The target is the ribonuclease P protein component from Microbacteriaceae.

Target sequence: MLARRNRLTTGEEYRSTVRRGRRFVGPHTVTYIRASDSSDARFGFIVAKNVGGAVVRNRVRRRLKAASYDLLPAVSGGLDVVVRALPGASSQPYGVLFDELSTSLRKGSVLA

Starting binder: HELMNYVDAMLRAEKVVGSKSAKKALDEIMGELAAGDLDIDKAVAIARKHLSGDDLGEFMRLANQDAEEIENQ

Predicted complex (target, then binder):
């Protein structure tokens, strides 16, 4: 469960991260990573209607939040991360989503 | 599918138009998207709320054009 200090909460934070961040494309996610003035790593999630109905979207969002929480101890502070689910993310095991996020963070050189 | 292509196109249009109003429109659009409340009609309504005149025309033209290009890839 992601603590509030590790969450992006405003549209401005989301826009800035998506627009100015480095973009890493996986099979089921797109991850945007941007350095920030915060001391913490902060995560935002985009799970749009093309992923599925509301129940499906909430489940995917929860799984991406859980993956972010599990990776957080190894993630550098001082960054903003937005994770966007692609269609098909809903049919993947947790481990696949976790590995994709881990790979994207590693490619972004923010994973210890 | 079409929503996220449209949002990506709108982000590009905001960069080209470059005004404070375009930035504010995208801030609100991204907030609604993060909340899970966004559809294309709402995204357009937010753009119309913040932009007017030539800026709105250019913004919408660019967003529609880029969305079509993204879909054709």
């Amino acid at each position: 469960m992601l603590a509030r200090r590790n969450r992006l909460t405003t549209g401005e934070e989301y826009r800035s991260t998506v627009r100015r961040g480095r973009r890493f494309v996986g099979p089921h996610t797109v991850t945007y990573i941007r350095a920030s003035d915060s001391s913490d790593a902060r995560f935002g999630f985009i799970v749009a209607k093309n992923v599925g109905g509301a129940v499906v979207r909430n489940r995917v969002r929860r799984r991406l939040k859980a993956a972010s929480y599990d990776l957080l101890p190894a993630v550098s502070g001082g960054l903003d991360v937005v994770v966007r689910a692609l269609p098909g993310a809903s049919s993947q095991p947790y481990g696949v989503l976790f590995d994709e996020l881990s790979t994207s963070l590693r490619k972004g050189s923010v994973l210890a | 599918h079409e929503l996220m292509n449209y949002v990506d196109a709108m982000l590009r249009a905001e960069k080209v138009v470059g005004s404070k109003s375009a930035k504010k429109a995208l801030d609100e659009i991204m907030g609604e998207l993060a909340a899970g409340d966004l559809d294309i009609d709402k995204a357009v309504a937010i753009a119309r709320k913040h932009l007017s005149g030539d800026d709105l025309g250019e913004f919408m033209r660019l967003a529609n054009q880029d969305a079509e290009e993204i879909e054709n890839q």

Every structure and binding outcome here is a prediction, with no experimental measurement behind it.

Step 1 makes the binder edits A34→S and L38→V, and predicted binding is greatly reduced. A34 in helix 2 rests against target Y14, while loop residue L38 only grazes target K49. The variant has no reliable docking, perhaps because a polar serine suits the aromatic ring less well, though either edit could be responsible.

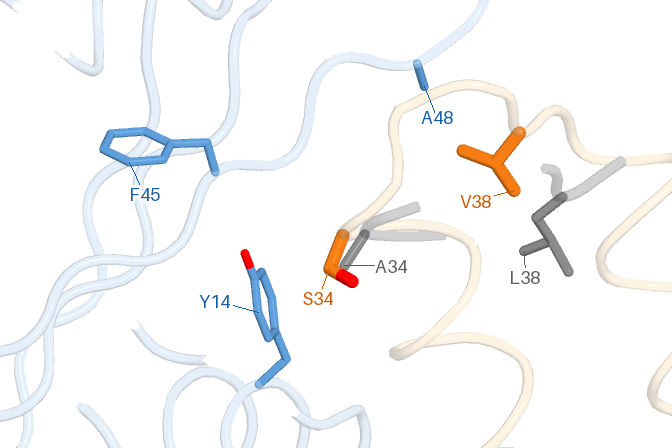
A34→S and L38→V near target Y14, F45 and A48, with old side chains gray, new ones orange and target residues blue. Dashes in these pictures mark polar contacts in a single prediction; the text counts only contacts that most of the models share.

Step 2 combines K15→D, K23→N and K24→A, and ranks far worse. In helix 1, D15 gains a salt bridge to target R19. In helix 2, however, N23 gives up the lysine's bridge to target E12 and hardly reaches target R15, which also loses its packing with binder D27. Position 24 has no lasting contact either way.

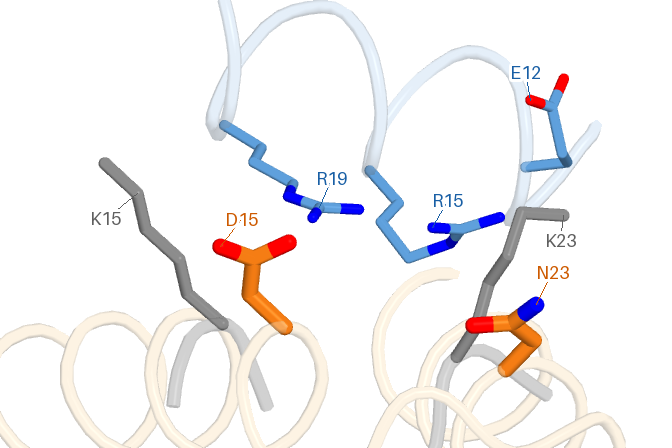
K23→N and K15→D beside target E12, R15 and R19.

With E14→R and G31→N in step 3, predicted affinity is much lower. E14 in helix 1 pairs with target R15 and R19, and G31 in helix 2 brushes target G11. Placing an arginine among arginines plausibly turns attraction into repulsion, but no dependable complex emerges to show it.

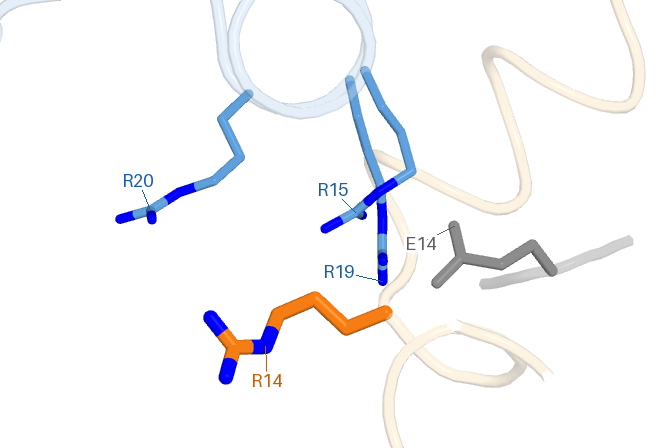
E14→R overlaid on the incumbent's pose, near target R15, R19 and R20.

Step 4 tries L11→Y and M30→Y, giving far weaker predicted binding. L11 in helix 1 lies against target R15, and M30 in helix 2 nestles among target G11, Y14, R15 and V18. The variant's placement is uncertain, and bulky rings may simply not fit where these aliphatic chains do.

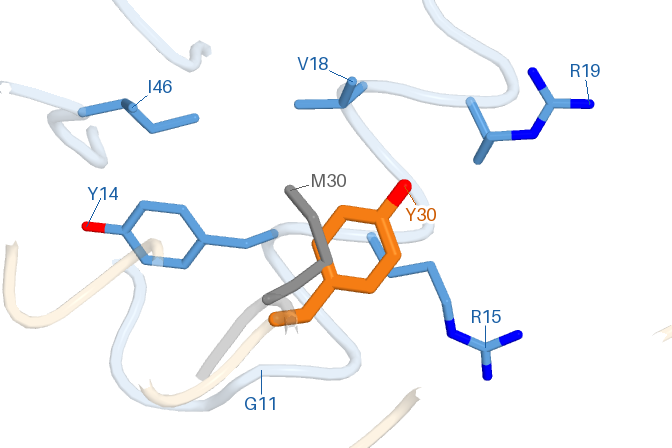
M30→Y among target G11, Y14, R15 and V18.

Step 5, with E14→K, D27→T and M30→E, ranks far worse. The edits remove acids that bridge to target R15, at binder positions 14 and 27, and put a charge in the methionine's snug site. Any of these could explain why the binder no longer docks convincingly.

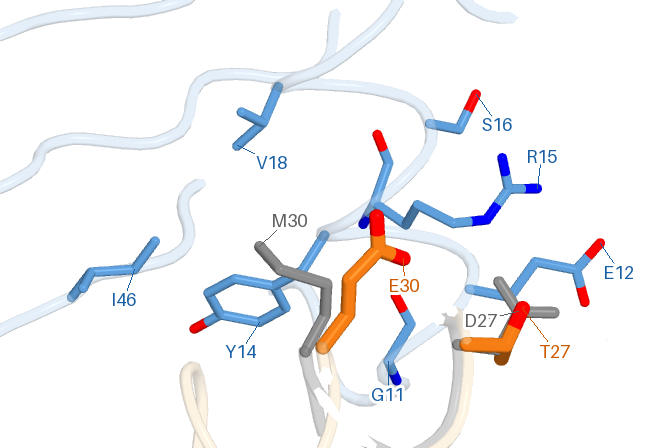
M30→E and D27→T superimposed on the incumbent's pose, by target E12, Y14, R15 and V18.

After L3→I, E14→M and L26→F in step 6, predicted binding is sharply reduced. L3 in helix 1 only skims target A48, whereas L26 in helix 2 presses on target R15. Methionine cannot keep the salt bridges of E14, and phenylalanine may crowd the arginine, although the new contacts cannot be established.

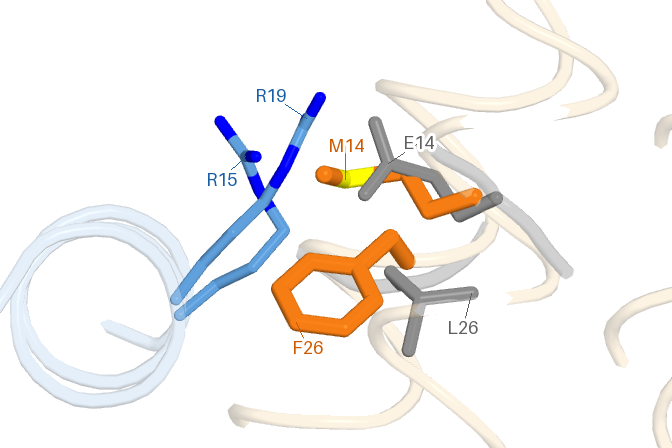
E14→M and L26→F laid over the incumbent's pose, with target R15 and R19.

Step 7 introduces K23→W and L38→E, and predicted affinity is far lower. Tryptophan cannot reproduce the bridge from K23 to target E12. A glutamate near target K49 might seem helpful, but the pair yields no trustworthy bound arrangement.

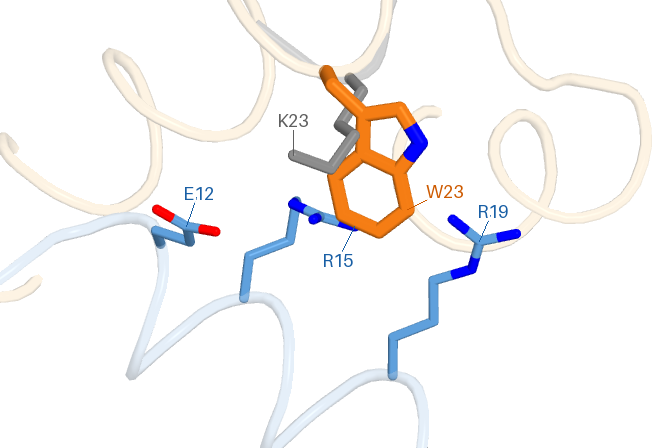
K23→W placed on the incumbent's pose, near target E12, R15 and R19.

In step 8, L33→V and L38→W make predicted binding much weaker. L33 in helix 2 makes hydrophobic contact with target I46. Valine is shorter and less comfortable in a helix, and tryptophan adds bulk to the loop, so either could lie behind the uncertain docking.

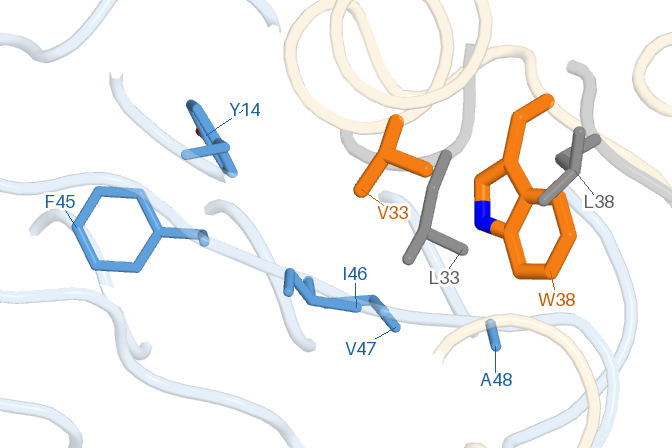
L33→V and L38→W alongside target Y14, F45, I46, V47 and A48.

Step 9 tests K15→D alone, and it ranks worse. The aspartate keeps the lysine's packing against target R19 and adds a salt bridge, while binder D39 gains one to target K49. Binder D27 stops packing against target R15, which may offset those gains. New charge pairs do not guarantee a better rank.

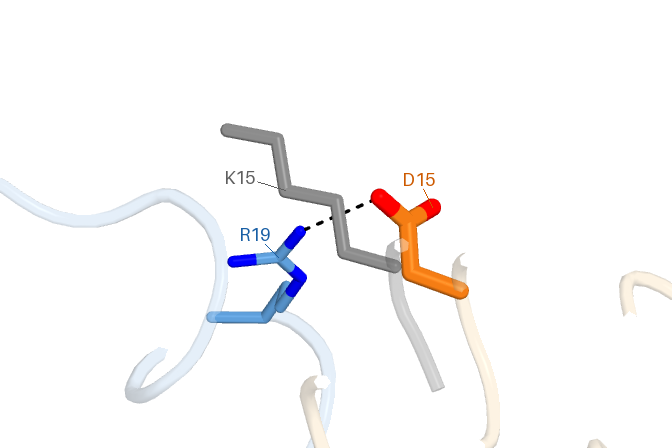
K15→D next to target R19.

Step 10 brings K15→W, K23→W and D27→P, and predicted binding is heavily reduced. The original residues touch target R19, E12 and R15, and the variant finds no clear position. Besides removing charge pairs, these edits put a proline in helix 2, likely distorting it.

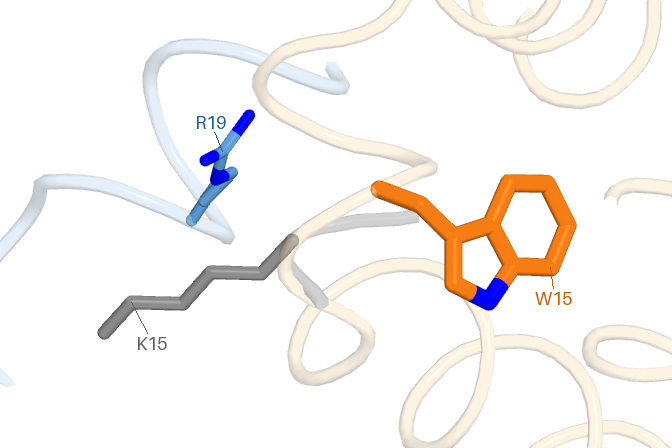
K15→W overlaid on the incumbent's pose, beside target R19.

E14→D and M30→Y, in step 11, rank far worse. Aspartate retains the charge facing target R15 and R19 but has less reach. As in step 4, no reliable complex forms with tyrosine at position 30, which casts suspicion on that ring without isolating it.

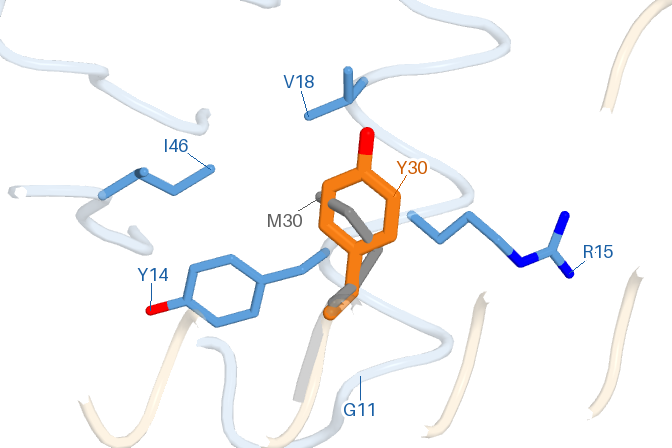
M30→Y with target G11, Y14, R15, V18 and I46.

Step 12 pairs K15→D with G31→K, and predicted binding is improved, making this the incumbent. Where K15 merely leaned on target R19, D15 bridges to target R19 and R20. Binder D39 pairs with target K49, and binder D27 trades packing on target R15 for target G11. The difference from step 9 is G31→K, so it earns credit in this background. Yet K31, like the glycine, only brushes target G11. It may act by steadying helix 2, since lysine favors helices more than glycine does.

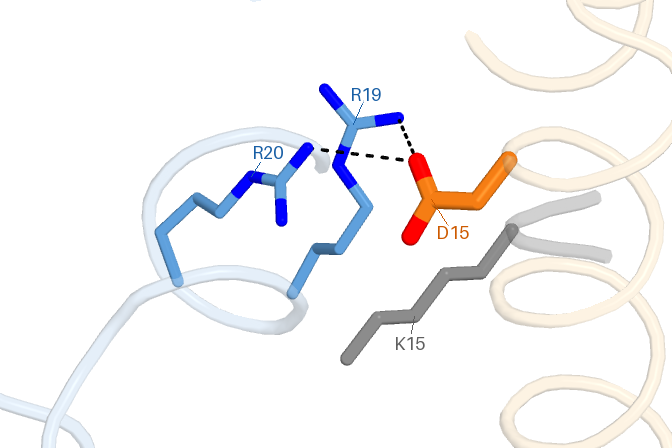
K15→D facing target R19 and R20.

Step 13 applies E14→Q and M30→S to the new incumbent, and predicted affinity is much lower. E14 now makes only slight contact with target R15, while M30 still fills its site by target Y14 and V18. Shrinking it to a polar serine seems the likelier reason that docking becomes unreliable.

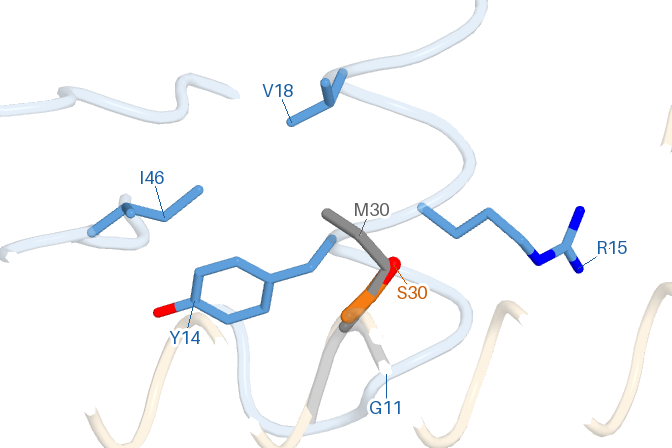
M30→S superimposed on the incumbent's pose, among target G11, Y14, R15 and V18.

With D27→Y and D39→E, step 14 ranks far worse. D27 sits against target G11 and E12 and bridges to target R15, while loop residue D39 pairs with target K49. The variant cannot be placed with confidence. Glutamate preserves charge, so the large, neutral tyrosine is the stronger suspect.

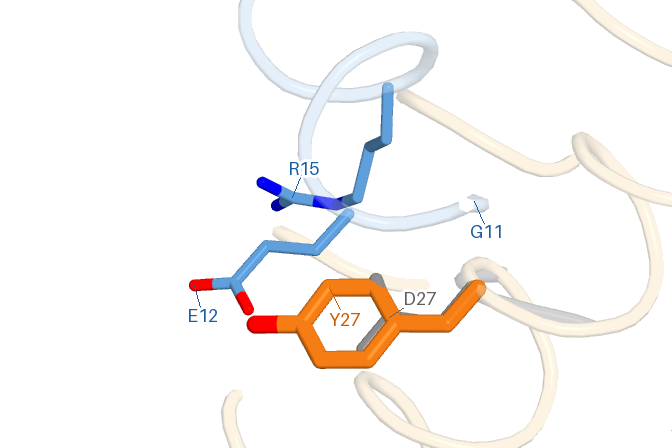
D27→Y beside target G11, E12 and R15.

Step 15 makes the single edit M30→P, and predicted binding is far weaker. Proline lacks methionine's reach toward target G11, Y14, R15 and V18, and it interrupts helical hydrogen bonding. Lost packing, a bent helix or both could explain the absence of a credible complex.

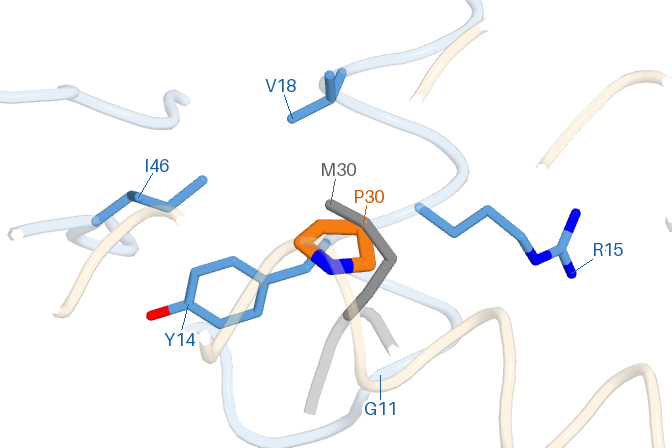
M30→P laid over the incumbent's pose, by target G11, Y14, R15 and V18.

In step 16, D8→Q and D15→Q leave predicted binding essentially unchanged, and the incumbent stays. These helix 1 acids bridge to target R23 and to target R19 and R20, respectively. Q8 only grazes target V18 and Y32, and Q15 hardly meets target R19. The bridges appear dispensable here, possibly because water competes for such charges.

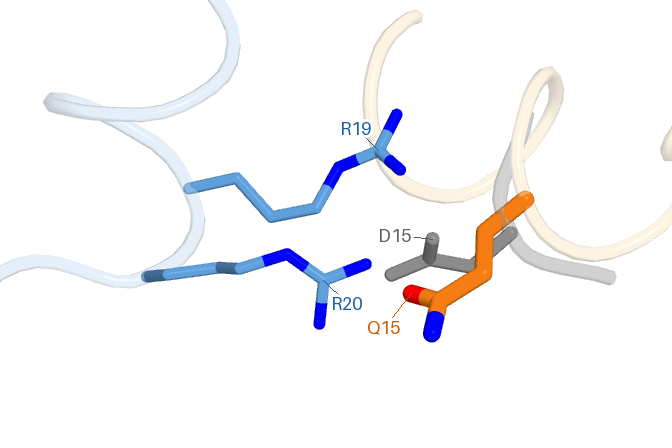
D15→Q near target R19 and R20.

Step 17 makes E2→D, which ranks better and is carried forward. In the binder's N-terminal loop, E2 has no persistent target contact, and the shorter D2 just brushes target N50. So faint a contact does not explain the gain.

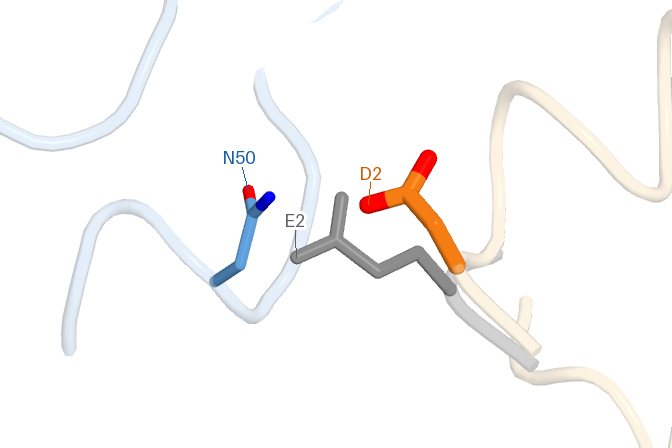
E2→D beside target N50.

Step 18 combines E14→S, K23→N and D66→Y, and predicted affinity is higher, so all are kept. E14, which bridges to target R15 in this incumbent, becomes a serine with no stable contact. N23 settles against that arginine, which K23 scarcely reached, perhaps because a neutral amide avoids repulsion. Position 66 in helix 4 has no regular contact before or after. No single edit can take the credit, and K23→N also appeared in step 2 with the opposite outcome.

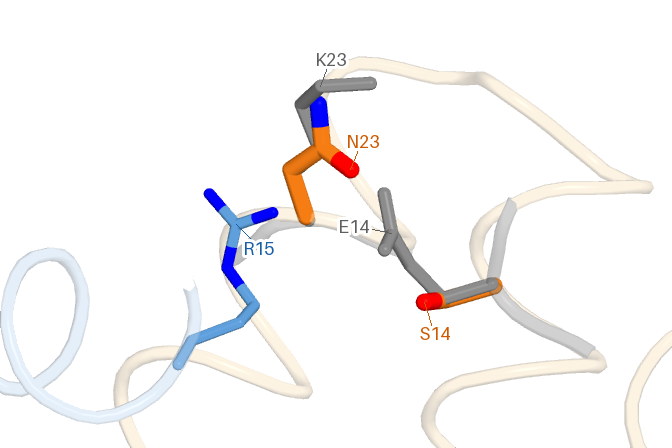
K23→N and E14→S around target R15.

The best design is the one from step 18. It carries E2→D, E14→S, K15→D, K23→N, G31→K and D66→Y, ranks far better than the start, and has a confidently predicted interface.

Final binder: HDLMNYVDAMLRASDVVGSKSANKALDEIMKELAAGDLDIDKAVAIARKHLSGDDLGEFMRLANQYAEEIENQ

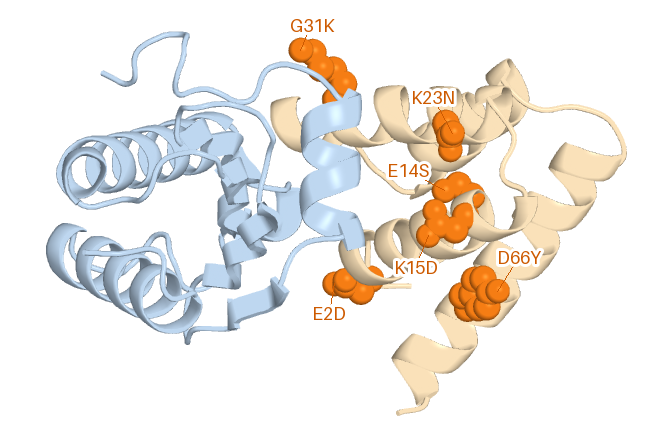
The whole final complex, with the target pale blue, the binder pale orange and side chains that differ from the start as orange spheres.

The predictions favor a binder that lays aliphatic side chains against this arginine-rich surface. Binder M30 is central, contacting target G11, Y14, R15 and V18. Around it, L11 and L26 lie against target R15, L33 meets target I46, A34 fits against target Y14, and M4 rests on target R84. Every variant that altered L11, L26, M30, L33 or A34 ranked far worse, though nearly all carried several edits.

Around that core, the favored design offers acids to the target's basic residues: D27 to target R15, D39 to target K49, D8 to target R23, and D15 to target R19 and R20. Aspartate at 27 looks the most worth keeping, whereas positions 8 and 15 tolerate glutamine. The predictions also favor aspartate at 2 and, alongside D15, lysine at 31, which in the final model hydrogen-bonds to the backbone of target T9. Small neutral polar residues serve at 14 and 23 in the final combination.

They argue against proline in helix 2, positive charge at 14, bulky aromatics crowding target R15, and replacing the long, flexible, hydrophobic side chain at 30 with a small, charged or ring-bearing one.